# Changing a helical minibinder against a Pseudomonas DUF1493 family protein

The binder covers an acidic surface on its target, a DUF1493 family protein from Pseudomonas. A glutamate-rich helix runs into a loop where aspartates mingle with aliphatic side chains, and the second and third helices of the 87-residue binder lie against this patch.

Target sequence: MILASSLPDTELMKQLIELLDDEIGLPEHKSVGLHTAINLDLGCDGKDASELMEALEERFILDLVDFDPYRYFEPEGFDVFAKRRTKVRSRKVALTIGMLYQAIRQKHWNTAELERLVEKRV

Starting binder: SELLEALEKLEKALKALLKELDPDSPKGRRIKKVIERLLRRIEVRKEYIESGKLSEHIIAKIERFIDYLEKYIEMVIKYLEKERAKQ

Co-folded model of the target and the binder:
């Protein structure tokens, strides 16, 4: 895997990257950086996304009470309401490595705070 | 099974900790919400164990979850000890 030089050179970032590679796999031939969206760029979704978030919670003792999985992921065939109105389904928000890293550093998920990080980097 | 017994023991410990949290403390309310989330996750794993579909991969995942629960319980106990020391 190729890691962008902008990634913090910290033990926490190394552990996060290792976990991401173990759980969803990171591309061999594309660079991965803070702005890489695990859902939109790497295709993490459904059961894989659920298992990833559990692994993050357990590895980093991460408070996910306010994490809304349907903001970032589409459940793979397990949402009993998946057949309702798909034509009104909103676009998924990017879930970036930078957001995950900051959530781990602060030990909890806060949607507005973390998504502001993405907006500031536009 | 050993996994089910471990989960039931940890479930009881988490429920006991809920009773000791101060509902007027913002941190106490946050810990309560986390524990309630973890109790729901315990129930899912207990149902999975009872279904009998345990592979080595699934067992390892449940063991990792158990290790996490033990660490989280220890953290809450330390928090409560600090709160009692303030009185």
């Amino acid at each position: 895997m190729i890691l962008a030089s902008s990634l913090p050179d910290t033990e926490l970032m190394k552990q996060l990257i290792e976990l991401l590679d173990d759980e969803i796999g990171l591309p061999e031939h594309k660079s991965v950086g803070l702005h890489t969206a695990i859902n939109l760029d790497l295709g993490c979704d459904g059961k894989d996304a659920s298992e990833l978030m559990e692994a993050l919670e357990e590895r980093f003792i991460l408070d996910l009470v306010d994490f809304d999985p349907y903001r970032y992921f589409e459940p793979e065939g397990f949402d009993v309401f998946a057949k309702r109105r798909t034509k009104v389904r909103s676009r998924k928000v990017a879930l970036t490595i930078g957001m995950l890293y900051q959530a781990i550093r602060q030990k909890h998920w806060n949607t507005a705070e973390l998504e502001r990080l993405v907006e500031k980097r536009v | 099974s050993e996994l089910l017994e471990a989960l039931e023991k940890l479930e009881k410990a988490l429920k006991a900790l809920l009773k000791e949290l101060d509902p007027d403390s913002p941190k106490g309310r946050r810990i309560k919400k986390v524990i309630e989330r973890l109790l729901r996750r315990i129930e899912v794993r207990k149902e999975y164990i009872e279904s009998g579909k345990l592979s080595e991969h699934i067992i390892a995942k449940i063991e990792r979850f158990i290790d996490y629960l033990e660490k989280y319980i220890e953290m809450v106990i330390k928090y409560l000890e600090k709160e009692r020391a303030k009185q």

All structures and binding effects described here are computed, not measured. Each trial alters the working design, the best so far, and is compared with it. Changed residues always belong to the binder.

## Trial 1: p.Val34Arg and p.Arg45Lys

On helix 2, Val34 rests against target Asp63 and Val65, while Arg45 forms a salt bridge with target Glu54. Predicted binding under these changes is severely impaired, and no reliable complex emerges. A long arginine may fit poorly in valine's place, although the lysine could also contribute.

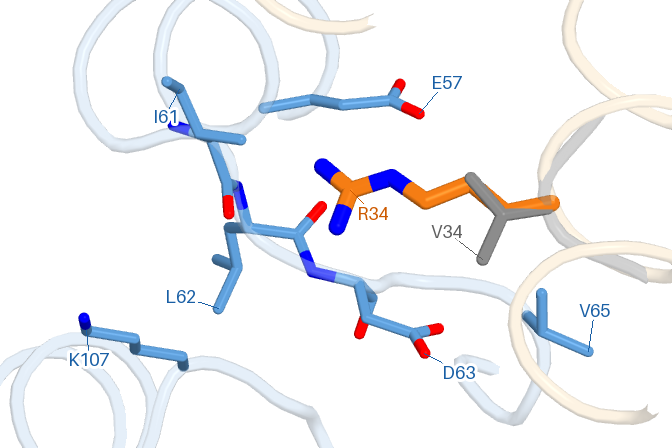
p.Val34Arg overlaid on the earlier pose near target Asp63 and Val65, with the old side chain gray, the new one orange and target residues blue. In every panel, a dashed line is a polar contact in that particular model; the text follows the consensus of the predictions, so the two can differ.

## Trial 2: p.Arg30Met and p.Arg64Tyr

Arg30, on helix 2, pairs with target Asp63 and Asp66 and leans on Val65. Arg64, on helix 3, pairs with target Glu23 and Glu58. These changes sharply reduce predicted binding, leaving the binder's placement uncertain. Neither replacement carries a charge, so lost salt bridges are a likely cause.

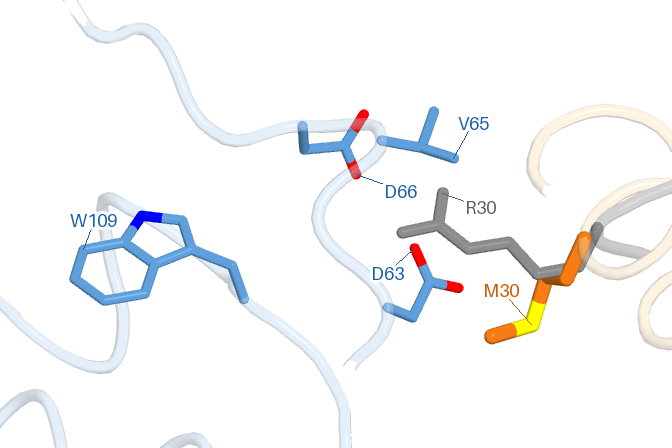
p.Arg30Met overlaid on the earlier pose near target Asp63, Val65 and Asp66.

## Trial 3: p.Lys33Ile, p.Val34Gln, p.Arg45Lys and p.Leu54Ala

Lys33 and Val34 both touch target Val65, with Val34 also meeting Asp63, and Arg45 pairs with target Glu54. The binder's loop residue Leu54 has no lasting contact. After these changes, the binder is predicted to hold on more loosely than the working design does.

Ile33 still meets Val65, Lys45 keeps the salt bridge, and Ala54 stays clear of the target. Gln34 trades its packing for a hydrogen bond to target Glu57, perhaps a poor exchange. Elsewhere, Arg37 loses target Leu64 and Arg64 loses target Glu23. Since lysine can serve at position 45 here, suspicion in trial 1 shifts toward Arg34.

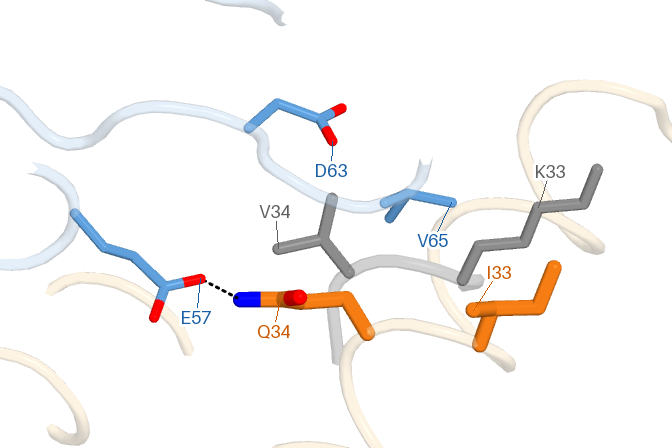
p.Val34Gln and p.Lys33Ile with target Glu57, Asp63 and Val65.

## Trial 4: p.Lys33Arg and p.Arg45Glu

Lys33 lies against target Val65, and Arg45 pairs with target Glu54. Modelled binding is greatly weakened, with no dependable structure to inspect. Glu45 would put a carboxylate opposite another, making repulsion a plausible explanation.

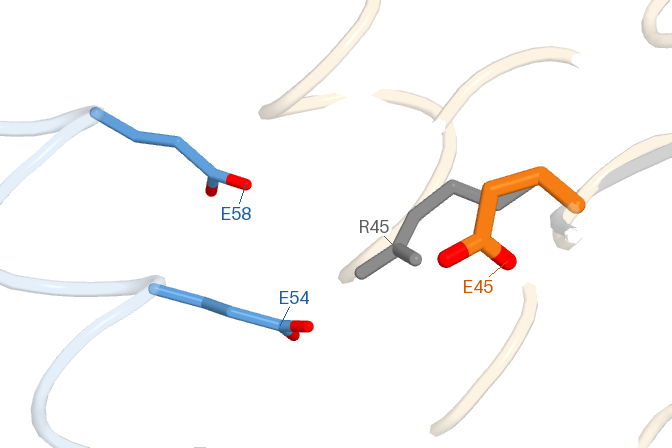
p.Arg45Glu overlaid on the earlier pose near target Glu54 and Glu58.

## Trial 5: p.Arg37Asn and p.Met75Arg

Arg37, on helix 2, pairs with target Glu57 and touches Leu64, while Met75, on helix 3, contacts target Ile61. The changes cut predicted binding steeply, and the complex is unresolved. Asparagine lacks arginine's reach and charge, and Arg75 would bring charge to a hydrophobic contact; either could be costly.

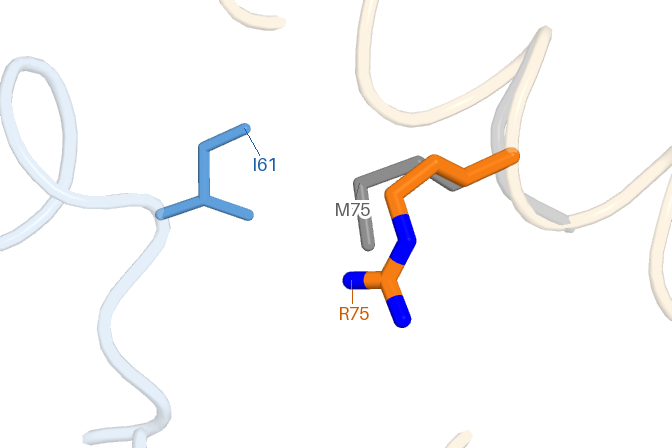
p.Met75Arg overlaid on the earlier pose near target Ile61.

## Trial 6: p.Arg45Gln and p.Arg64Val

Arg45 engages target Glu54, and Arg64 engages target Glu23 and Glu58. The altered binder is expected to hold on far more loosely than the working design, and it finds no convincing position. Removing positive charge from both helices probably weakens their attraction to the glutamates.

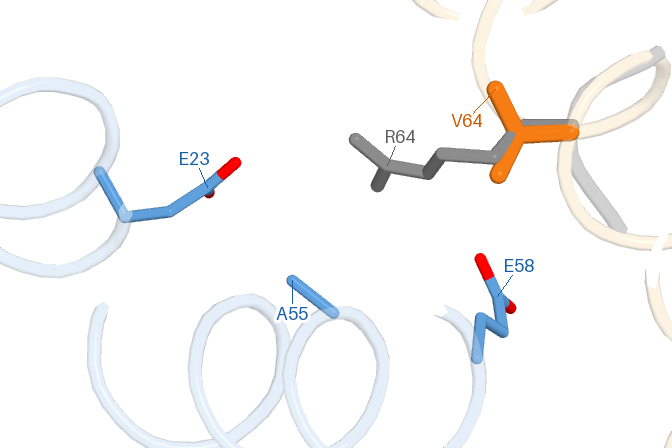
p.Arg64Val overlaid on the earlier pose near target Glu23 and Glu58.

## Trial 7: p.Arg30Glu and p.Arg64Ser

Arg30 spans target Asp63 and Asp66, while Arg64 spans target Glu23 and Glu58. Predicted binding is badly impaired, and the arrangement of the partners is uncertain. The salt bridges forfeited in trial 2 are again impossible, and Glu30 may also repel the aspartates.

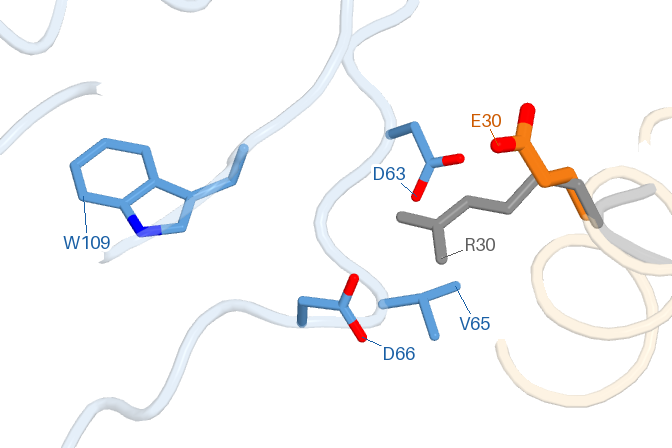
p.Arg30Glu overlaid on the earlier pose near target Asp63, Val65 and Asp66.

## Trial 8: p.Arg30Met, p.Arg45Glu, p.Lys61Met and p.Phe65Tyr

Arg30 and Arg45 pair with the target's loop aspartates and Glu54, respectively. On helix 3, Lys61 pairs with target Glu51, and Phe65 rests on target Glu58. Together the changes greatly reduce computed binding and yield no trustworthy complex. The broad loss of positive charge may suffice to explain this, so little can be said about Tyr65.

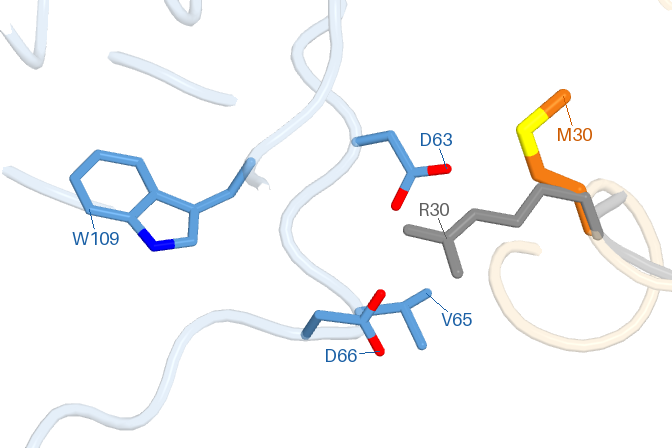
p.Arg30Met overlaid on the earlier pose near target Asp63, Val65 and Asp66.

## Trial 9: p.Lys71Arg and p.Met75Val

On helix 3, Lys71 only grazes target Ile61, whereas Met75 sits against it. After these changes, the binder is predicted to hold on more tightly than the working design does, and both are carried forward.

Arg71 donates a hydrogen bond to the backbone of target Glu58, while the shorter Val75 scarcely reaches Ile61. Arginine's guanidinium group suits the carbonyls exposed near a helix end, so the new bond may outweigh the lost packing. Neither change is tested alone.

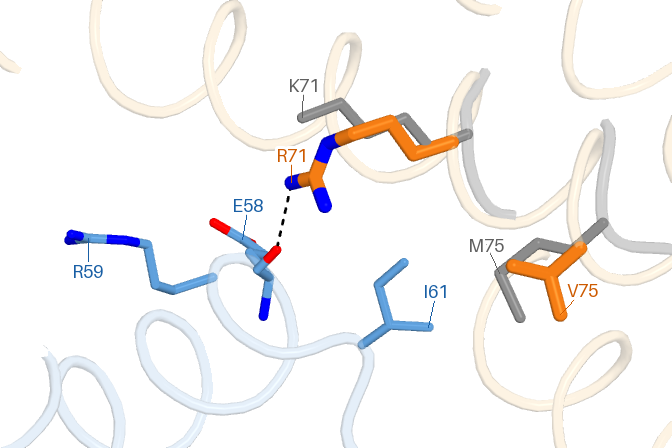
p.Lys71Arg and p.Met75Val with target Glu58, Arg59 and Ile61.

## Trial 10: p.Arg30Lys, p.Phe65Leu, p.Tyr68Phe and p.Arg71Tyr

Arg30 pairs with the target's loop aspartates. On helix 3, Phe65 covers target Glu58, Tyr68 lies across Glu57, Glu58 and Ile61, and Arg71 bonds to the Glu58 backbone. Binding is predicted to be much poorer, with no credible placement. Lysine retains charge but may span two aspartates less well, and the other changes all disturb the packing and bonding around Glu58.

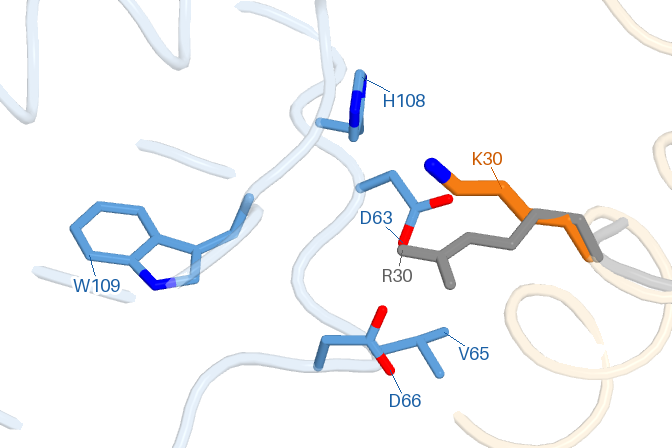
p.Arg30Lys overlaid on the earlier pose near target Asp63, Val65 and Asp66.

## Trial 11: p.Leu38Ala and p.Arg41Val

On helix 2, Leu38 brushes target Glu57, while Arg41 lies along target Glu54 and forms salt bridges with it, Glu57 and Glu58. The changes sharply lower predicted binding and leave no reliable structure. Valine cannot pair with this glutamate cluster, and Ala38 may also loosen the binder's own packing.

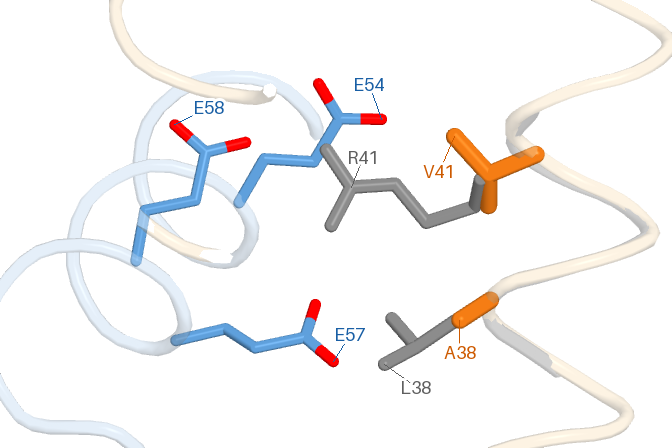
p.Arg41Val and p.Leu38Ala overlaid on the earlier pose near target Glu54, Glu57 and Glu58.

## Trial 12: p.Arg30Ala and p.Tyr72Leu

Arg30 meets target Asp63, Val65 and Asp66, and Tyr72, on helix 3, presses against target Ile61. The variant's predicted hold is far looser than the working design's, and its position is unsettled. Both replacements are smaller, which could release the target loop at both ends.

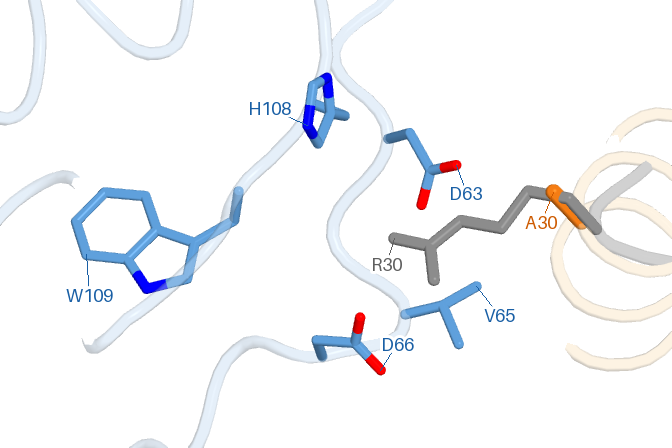
p.Arg30Ala overlaid on the earlier pose near target Asp63, Val65 and Asp66.

## Trial 13: p.Arg30Ser and p.Arg37Thr

Arg30 pairs with target Asp63 and Asp66, and Arg37 with target Glu57. Computed binding is severely impaired, without a well-defined complex. Short hydroxyl side chains probably cannot replace long, charged ones opposite these carboxylates.

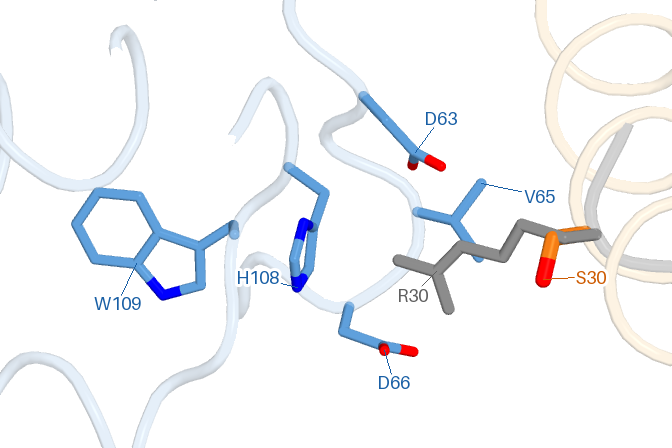
p.Arg30Ser overlaid on the earlier pose near target Asp63, Val65 and Asp66.

## Trial 14: p.Arg41Leu and p.Phe65Asp

Arg41 engages target Glu54, Glu57 and Glu58, and Phe65 lies over Glu58. These changes greatly reduce expected binding, and no firm placement results. The cluster would lose a positive partner and gain a negative neighbor, both presumably unfavorable.

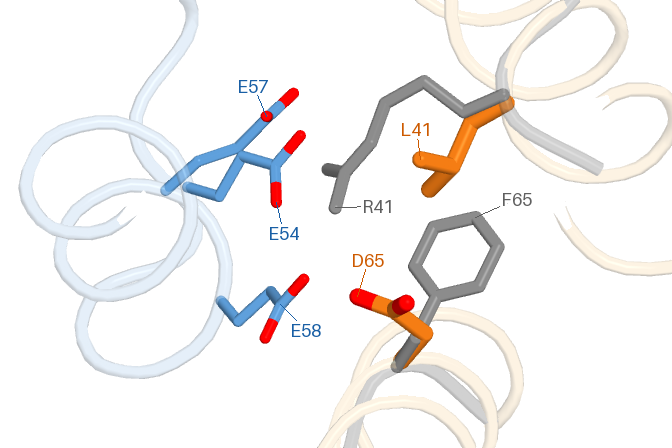
p.Arg41Leu and p.Phe65Asp overlaid on the earlier pose near target Glu54, Glu57 and Glu58.

## Trial 15: p.Lys33Met and p.Phe65Arg

Lys33 touches target Val65, and the binder's Phe65 touches target Glu58. The binder is now predicted to hold on far more loosely than the working design, with no dependable complex. Arginine might seem a natural partner for Glu58, but the shape of the phenyl ring may matter more here. Met33, which removes a charge, could share responsibility.

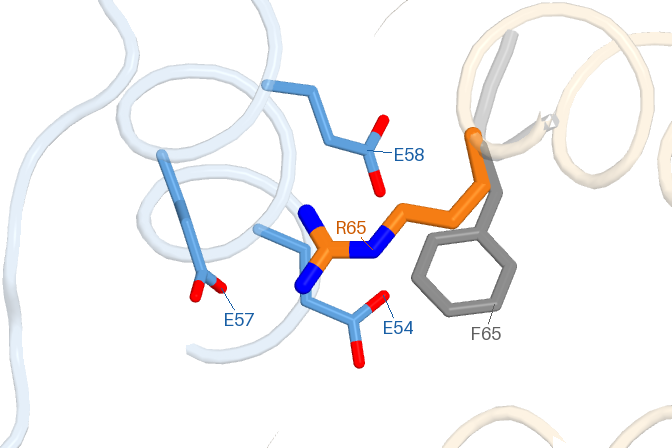
p.Phe65Arg overlaid on the earlier pose near target Glu54, Glu57 and Glu58.

## Trial 16: p.Glu20Gln, p.Arg40Ala, p.Lys61Arg and p.Ile77Glu

Lys61 forms a salt bridge with target Glu51. Glu20, Arg40 and Ile77, on helices 1, 2 and 3 respectively, make no persistent target contact. Predicted binding under these changes is improved, and all four enter the working design.

Arg61 lies along Glu51 and pairs with both it and target Glu54, while the other new residues stay out of contact. The broader reach of the guanidinium group plausibly explains the gain, though indirect effects of the other changes cannot be excluded.

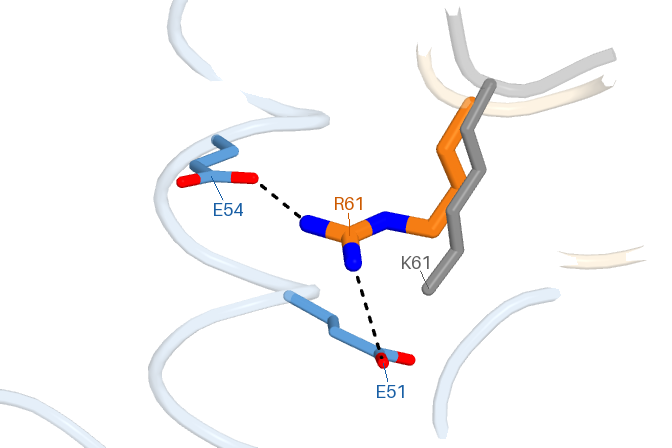
p.Lys61Arg with target Glu51 and Glu54.

## Trial 17: p.Glu5Ala and p.Ser25Pro

Neither Glu5, on helix 1, nor Ser25, in the following loop, is in regular contact with the target. The changes reduce predicted binding. Both positions remain off the interface, yet Arg30 loses its packing on target Val65 and Arg41 its packing on target Glu54, while Arg37 gains contact with target Leu64. Proline might shift helix 2, but the contacts do not establish a cause.

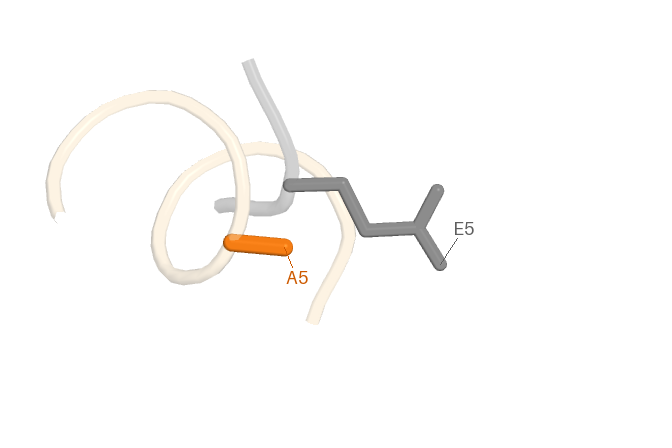
p.Glu5Ala, with no target residue near enough to be drawn.

## Trial 18: p.Lys33Arg, p.His57Tyr, p.Phe65His and p.Arg71Glu

Lys33 meets target Val65. On helix 3, His57 hydrogen-bonds to target Glu51, Phe65 rests on target Glu58, and Arg71 bonds to that glutamate's backbone. The modelled hold becomes far looser than the working design's, and the binder cannot be placed with assurance. Glu71 cannot donate the backbone hydrogen bond and adds negative charge, making it one likely contributor.

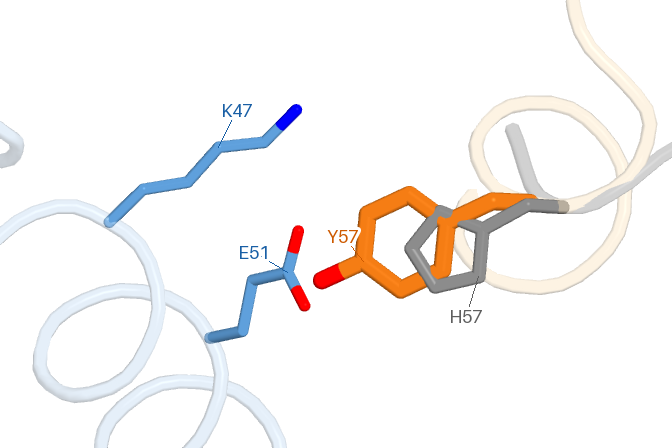
p.His57Tyr overlaid on the earlier pose near target Lys47 and Glu51.

## Trial 19: p.Arg37His and p.Arg41His

Arg37 pairs with target Glu57 and touches Val65, while Arg41 engages target Glu54, Glu57 and Glu58. Predicted binding under these changes is impaired. His37 keeps the Val65 contact and hydrogen-bonds to Glu57, but His41 has no lasting hold on the target. Histidine, shorter and mostly neutral, appears unable to replace arginine's salt bridges.

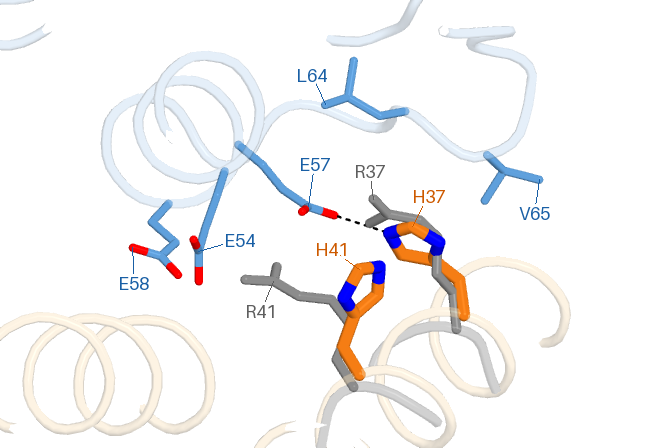
p.Arg37His and p.Arg41His with target Glu54, Glu57, Glu58 and Val65.

## The resulting design

The best design overall comes from trial 16 and carries p.Glu20Gln, p.Arg40Ala, p.Lys61Arg, p.Lys71Arg, p.Met75Val and p.Ile77Glu. It is predicted to bind far better than the starting binder, through a confidently modelled interface.

Final binder: SELLEALEKLEKALKALLKQLDPDSPKGRRIKKVIERLLARIEVRKEYIESGKLSEHIIARIERFIDYLERYIEVVEKYLEKERAKQ

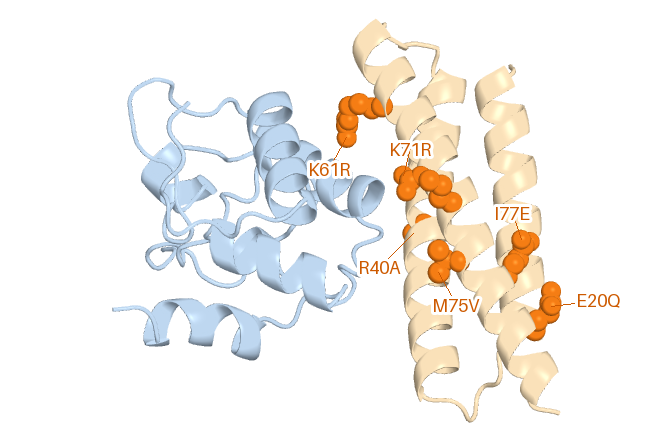
The whole final complex, with the target pale blue, the binder pale orange and side chains that differ from the start as orange spheres.

## What this target wants from a binder

The predictions favor long, positively charged side chains facing the target's carboxylates. On helix 2, Arg30 serves Asp63 and Asp66, and Arg37, Arg41 and Arg45 serve the cluster of Glu54, Glu57 and Glu58. On helix 3, Arg61 reaches Glu51 and Glu54, His57 bonds to Glu51, and Arg71 bonds to the Glu58 backbone. Arg64 makes no listed contact in the final complex, although every variant replacing it is predicted to bind much more weakly.

Packing completes the interface. The predictions favor a compact, nonpolar Val34 beside Lys33 at target Val65, and aromatic Phe65, Tyr68 and Tyr72 across the target's Glu57, Glu58 and Ile61.

They disfavor shortening or neutralizing the interface arginines, placing acidic residues opposite the patch, and replacing Phe65, even with a positive residue. Changes away from the interface can also cost predicted binding. Because every trial combines changes, these preferences are firmer as a pattern than at any single position.